Q: What surface of the CRISPR protein Csm2, from Pseudomonadota, does this 82-residue minibinder aim to cover?

Target sequence: MRFTAPLDPQLFSEIAKRVAQEINESKKSANRPSQLRRFYDEIVLWEDKVRAAPDRFEEYRPFLLMMNAKAAYAQGRDVVSGEFVCLVQHTLAQVQDEKSLHLCKLFWESFMGFYKLERPKD

Starting binder: QIKSLKKAEKDLKEAAKQAIKYYKKKLGGSLSSEEYKKFKQYIWNFFFNFFRSAEKGDEDYFWKESGEFGDKFLRKLRKLQK

The two are predicted to dock like this:
Amino acid sequence: MRFTAPLDPQLFSEIAKRVAQEINESKKSANRPSQLRRFYDEIVLWEDKVRAAPDRFEEYRPFLLMMNAKAAYAQGRDVVSGEFVCLVQHTLAQVQDEKSLHLCKLFWESFMGFYKLERPKD
Amino acid sequence: QIKSLKKAEKDLKEAAKQAIKYYKKKLGGSLSSEEYKKFKQYIWNFFFNFFRSAEKGDEDYFWKESGEFGDKFLRKLRKLQK
Repeated sequence: MRFTAPLDPQLFSEIAKRVAQEINESKKSANRPSQLRRFYDEIVLWEDKVRAAPDRFEEYRPFLLMMNAKAAYAQGRDVVSGEFVCLVQHTLAQVQDEKSLHLCKLFWESFMGFYKLERPKD
Repeated sequence: QIKSLKKAEKDLKEAAKQAIKYYKKKLGGSLSSEEYKKFKQYIWNFFFNFFRSAEKGDEDYFWKESGEFGDKFLRKLRKLQK
């Protein structure tokens, strides 16, 4: 998936749904919705801060990148799958300003909605 | 898994290096050598402490402390920029 124009019209629908299915199928003992939500909540946190002060995006960027370390560490404790770590890296690598961070947040919001449908129980 | 933990350490070190690089670029002529050393150590200690919190297995502390520490860190960066 890509967060740059022109956007795929299914980015927040069929693409997000397919990614949610792939993550749910990647490792049954991992990727509990409550654990994935912590990563989504952190993206929401930084999107709120950047939206309030877009000129300060580069001050916040290192902490967004720190999420990659958090995901890798969670994988080492079998909390998330390697596929989820790749999802985190792929989406964050496309975040370069307020606009791309906002699109990243919208994708994660759609992904979490479809993921809850795929795996309603924790 | 040892590979995943080594990856986490590598990613943490990379995030810390990017923070130092950004701040040096932004404030490169405004900090003394001694202030810059303290700033680098502060960044390393901040990122390293998240790793140590995760070793305790306190997931709520892990995420909450990271957020609160991040806010304090950003306020300190702004003060150094004046």

A: A mostly helical face, with nonpolar and aromatic residues such as P62, F63, M66 and Y73 among charged ones such as R38 and K70. The starting binder has no reliable pose. All structures and outcomes here are computed, not measured.

Q: Do the binder mutations A19->Y and F62->Y improve on the start?

A: No, predicted binding declines. These changes in helices 1 and 3 leave the pose uncertain, so contacts cannot explain why.

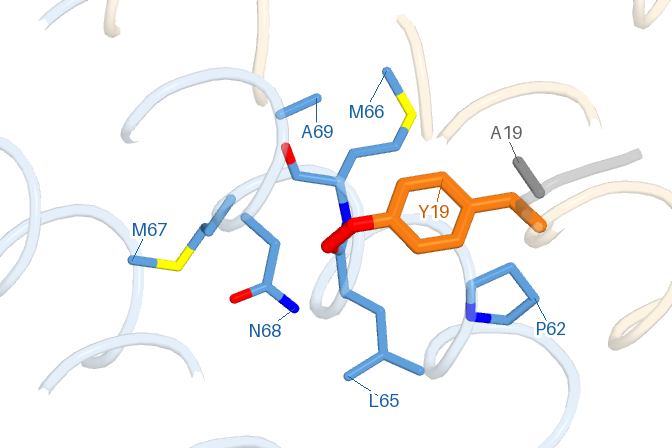
A19->Y near target P62, L65 and M66, with the old binder overlaid on the new pose, the old side chain gray, the new orange and target residues blue. Dashes in these pictures mark polar contacts in a single prediction; the text follows the consensus of the predictions, so the two can differ.

Q: Rate A15->M, in helix 1: helps, hurts, or neutral?

A: It hurts in the prediction. The longer side chain may not fit, but neither version settles into a pose that could show this.

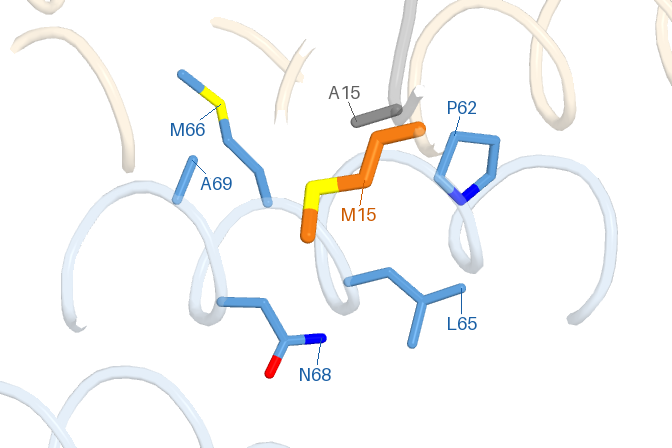
A15->M near target P62, L65 and M66.

Q: Do Q18->V and D58->S hold the target more firmly?

A: Yes, more firmly as modelled, and the pair becomes the running best. A credible pose emerges, with V18 in helix 1 against target P62 and L65, while S58 in helix 3 makes no lasting contact. Valine plausibly suits that nonpolar patch, though neither mutation is tested alone.

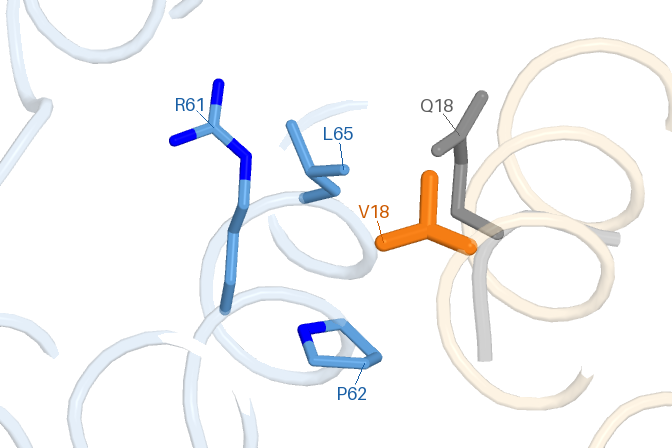
Q18->V near target R61, P62 and L65.

Q: Compared with the running best, do Q1->Y and D11->T improve binding?

A: No, predicted binding falls sharply. Binder Q1, at the chain's tip, hydrogen-bonds to the backbone of target G76, and D11 in helix 1 rests on target N68 and A69. With both replaced, the pose becomes unreliable.

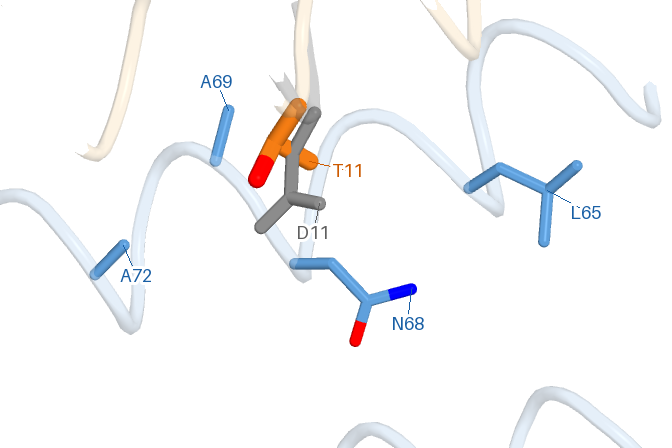
D11->T near target N68, A69 and A72.

Q: How does D11->Q rate alone?

A: Neutral in the prediction, and it is not kept. Glutamine preserves the contacts with target N68 and A69, though binder S4 leaves target Q75. The negative charge seems dispensable.

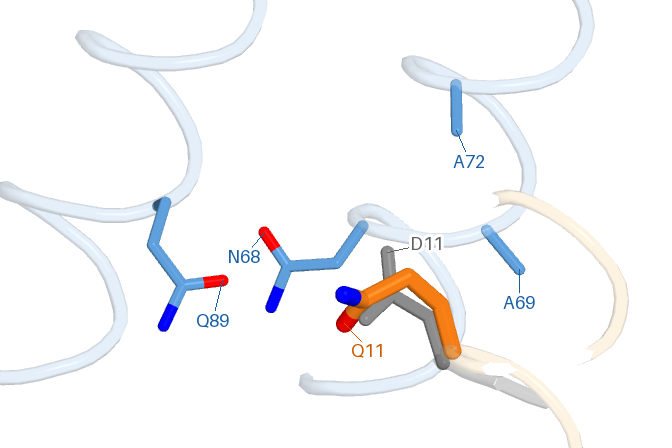
D11->Q near target N68, A69 and Q89.

Q: Is the grip firmer with F47->V and K56->Q, in helix 2?

A: No, the modelled grip is far weaker. Binder F47 lies against target M66, whereas K56 has no consistent partner. The mutant lacks a dependable pose, perhaps through losing the ring, though the two effects are not separated.

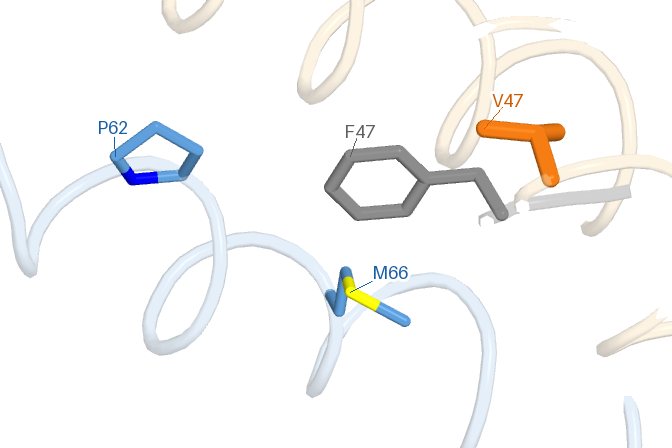
F47->V near target P62 and M66.

Q: Does binding improve with L12->T and G67->R?

A: Yes, predicted binding improves, and both are carried forward. T12 in helix 1 touches target M66 as leucine does, and position 67 in helix 3 stays without a steady partner at this step. Binder F47 gains target P62, F51 gains Y73, and the S66 backbone hydrogen-bonds to K70, while binder W63 loses K70. The benefit may come from this resettling.

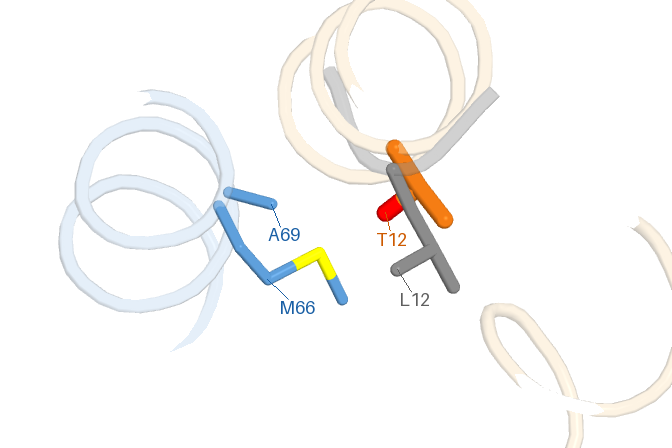
L12->T near target M66 and A69.

Q: Does Y23->F, in helix 1, help or hurt?

A: It is predicted to hurt. Either ring only grazes target E59, but binder E59 and S66 lose their hydrogen bonds to target Q35 and K70. Any role for the hydroxyl looks indirect.

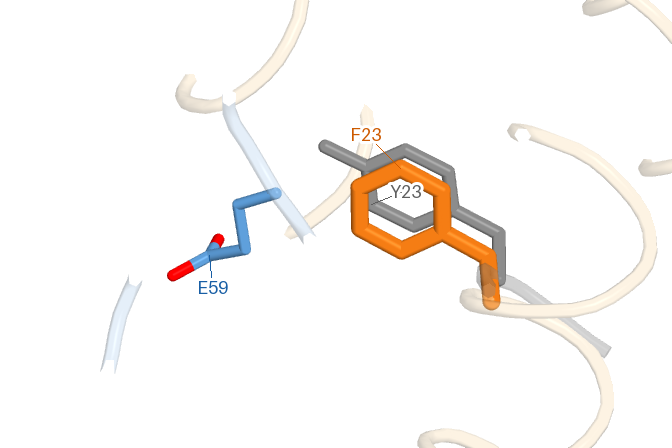
Y23->F near target E59.

Q: Does D60->E, in helix 3, bind more firmly than the running best?

A: Yes, far more firmly by prediction, and it is kept. Both acids form a salt bridge with target R38. Binder F46 and F47 now reach target F63, and F50 reaches A69, although some contacts with target Q35, R38 and Y73 go. Glutamate's extra length may preserve the bridge while letting helix 2 settle closer.

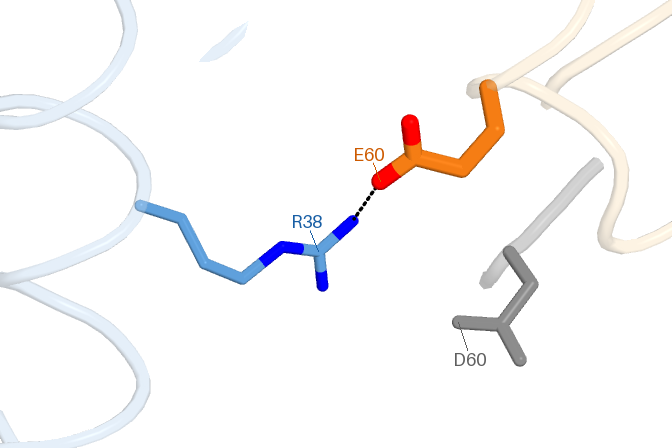
D60->E near target R38, with the old binder overlaid on the new pose.

Q: Are A8->P and S66->Y an improvement?

A: No, computed binding declines. In helix 1, P8 keeps alanine's contacts with target A72 and Y73 but loses A69. In helix 3, Y66 meets target F63 as serine does. The pose shifts, and binder Q1 and S4 lose hydrogen bonds to target D78 and G76. Proline may distort the helix, but tyrosine's bulk could also matter.

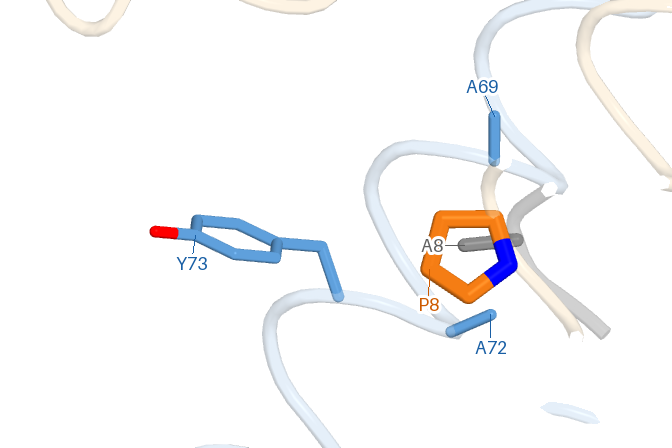
A8->P near target A69, A72 and Y73.

Q: How would you rate D11->S with S66->L?

A: They hurt badly in the prediction. S11 still touches target N68 and A69, and L66 adds target M66 to F63. Binder Q1 loses target D78 and K7 loses V85, though other contacts form. The changes at the mutated sites do not explain so large a drop.

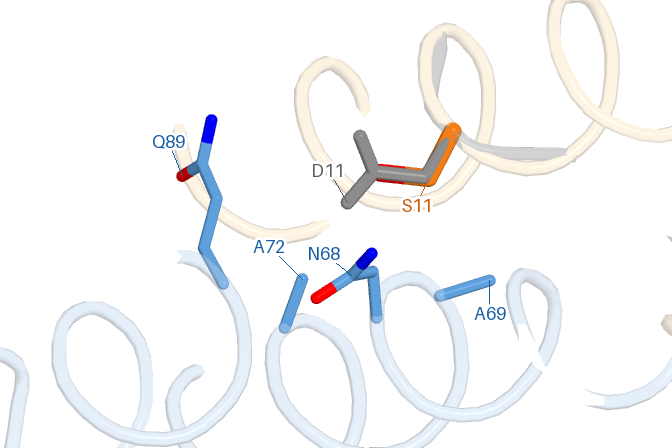
D11->S near target N68, A69 and A72.

Q: Is the hold firmer with T12->A and F69->H?

A: No, it is expected to be much weaker. A12 retains target M66, but H69 in helix 3 gives up phenylalanine's contact with target F63, and binder F47 loses F63 too. A more polar ring may suit that patch poorly, though alanine could contribute.

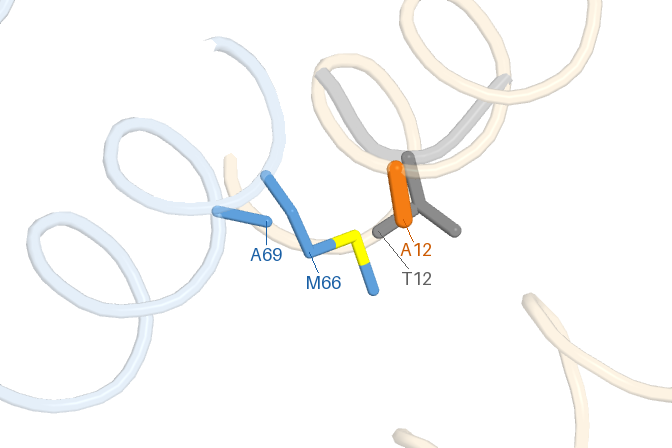
T12->A near target M66 and A69.

Q: Does W63->Y, in helix 3, improve binding?

A: No, predicted binding declines. Tryptophan spans target E42, M66, M67 and K70, while tyrosine finds no stable contact. The larger ring system seems necessary to bridge them.

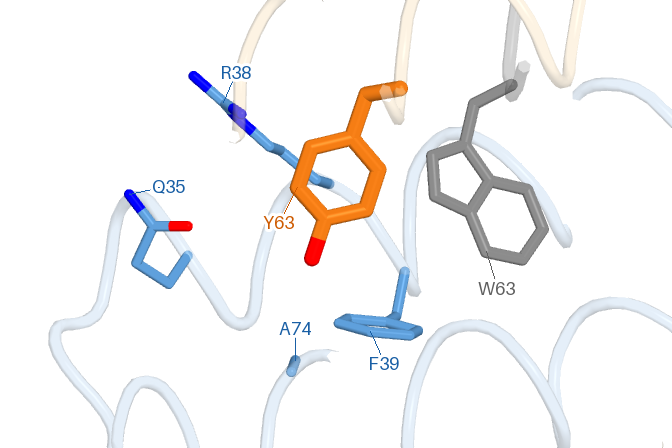
W63->Y near target Q35, R38 and F39, with the old binder overlaid on the new pose.

Q: What is the rating for K7->L with E59->V?

A: They hurt greatly, as modelled, and the pose moves. In helix 1, L7 keeps target A72 but loses lysine's contact with V85 and hydrogen bond to Q89. In helix 3, V59 touches target L45 in place of glutamate's salt bridge to R38. The nonpolar contact apparently cannot repay those polar links.

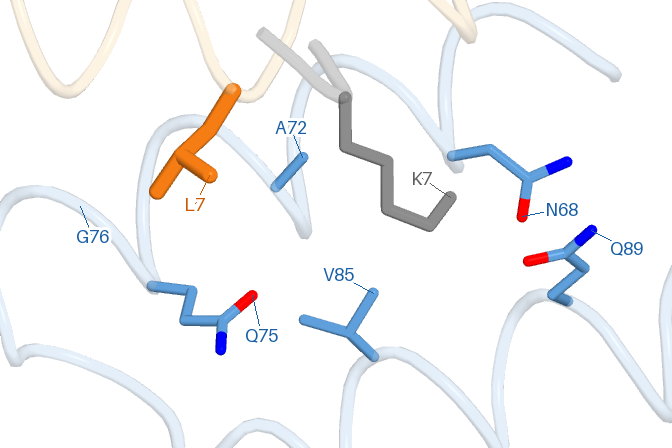
K7->L near target A72, V85 and Q89.

Q: Does A54->M, in helix 2, tighten the hold?

A: No, the predicted hold is looser. Methionine adds target K70 to alanine's contact with Y73, but binder F46 loses target F63, and the hydrogen bonds from Q1 and S4 disappear. The added bulk may nudge the binder out of place.

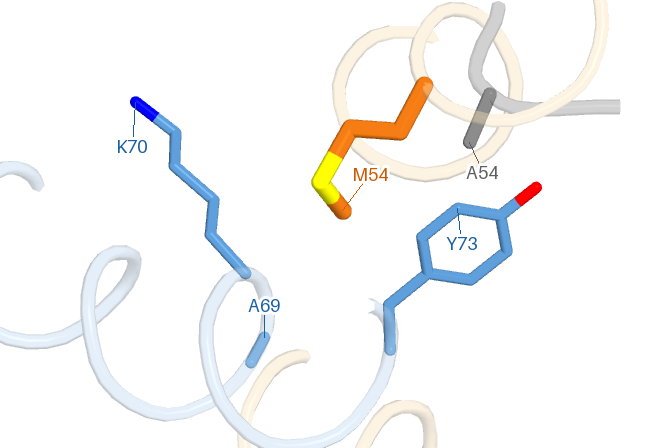
A54->M near target A69, K70 and Y73.

Q: Is binding better with S4->D and A15->M, in helix 1?

A: No, predicted binding declines steeply, with no trustworthy pose left. Binder S4 touches target Q75 and hydrogen-bonds to the G76 backbone, while A15 nestles against P62, L65 and M66. Crowding there would fit methionine's earlier setback, but aspartate may add to the damage.

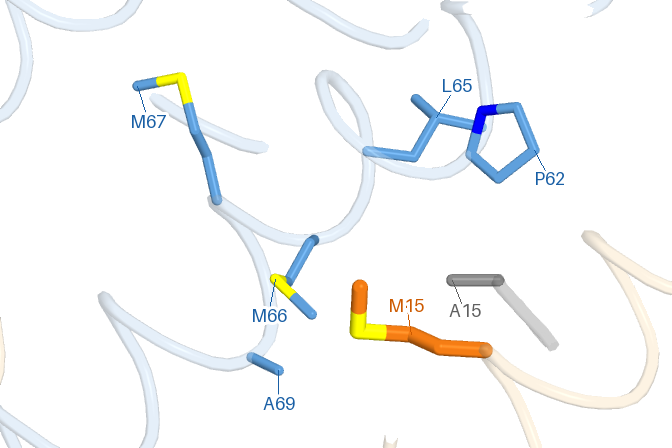
A15->M near target P62, L65 and M66.

Q: Is F46->Y, in helix 2, helpful, harmful or neutral?

A: Very harmful in the prediction. Phenylalanine's contact with target F63 vanishes, and binder F50 loses target Y73. The hydroxyl is probably hard to accommodate in these nonpolar surroundings.

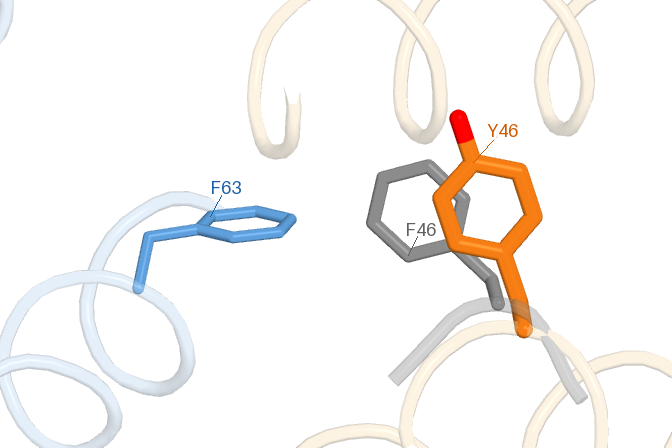
F46->Y near target F63.

Q: Does F69->S leave the target more firmly bound?

A: No, far less firmly by prediction. Serine loses the ring's contact with target F63, binder S66 leaves F63 too, and W63 slips off target M66. Together with the histidine variant, this suggests position 69 needs a large nonpolar side chain.

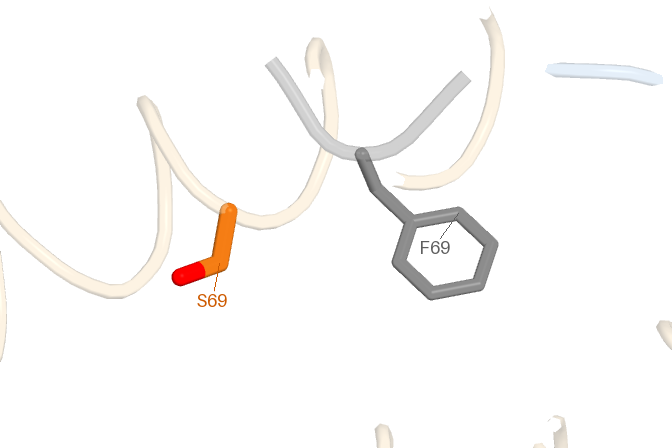
F69->S, with the old binder overlaid on the new pose and no target residue close enough to draw.

Q: Which design is best overall?

A: The one carrying L12->T, Q18->V, D58->S, D60->E and G67->R. Its interface is confidently modelled, and its predicted binding is far better than the start's.

Final binder: QIKSLKKAEKDTKEAAKVAIKYYKKKLGGSLSSEEYKKFKQYIWNFFFNFFRSAEKGSEEYFWKESREFGDKFLRKLRKLQK

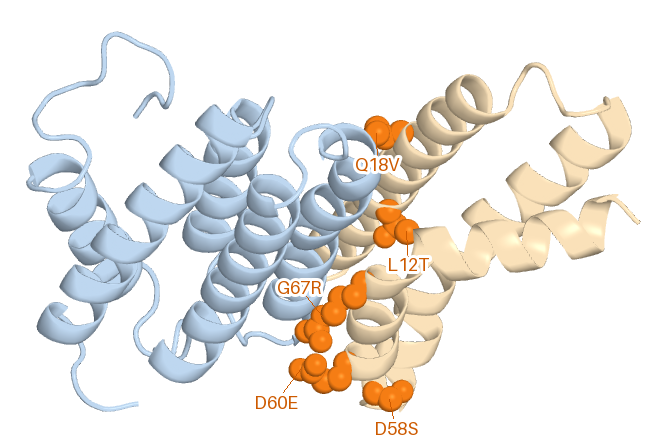
The final complex, with the target pale blue, the binder pale orange and side chains that differ from the start as orange spheres.

Q: What does this target want from a binder?

A: The predictions favor an aromatic center: binder F46, F47 and F69 against target F63, F50 and F51 against Y73, and W63 across M66, M67 and K70. Single mutations support F46, W63 and F69 most directly. They also favor small residues at binder positions 15 and 54, and tyrosine at 23.

Around that center, the favored design places V18 on target P62 and L65, and pairs binder E59 and E60 with target R38, with glutamate clearly preferred to aspartate at 60. Binder Q1, S4 and K7 hydrogen-bond to target D78, G76 and Q89, while position 11 accepts aspartate or glutamine.

The predictions argue against shrinking the central rings or making them more polar, and against methionine at 15 or 54. Proline at 8, bulk at 66 and nonpolar replacements at 7 and 59 also look unfavorable, though that evidence comes only from paired mutations.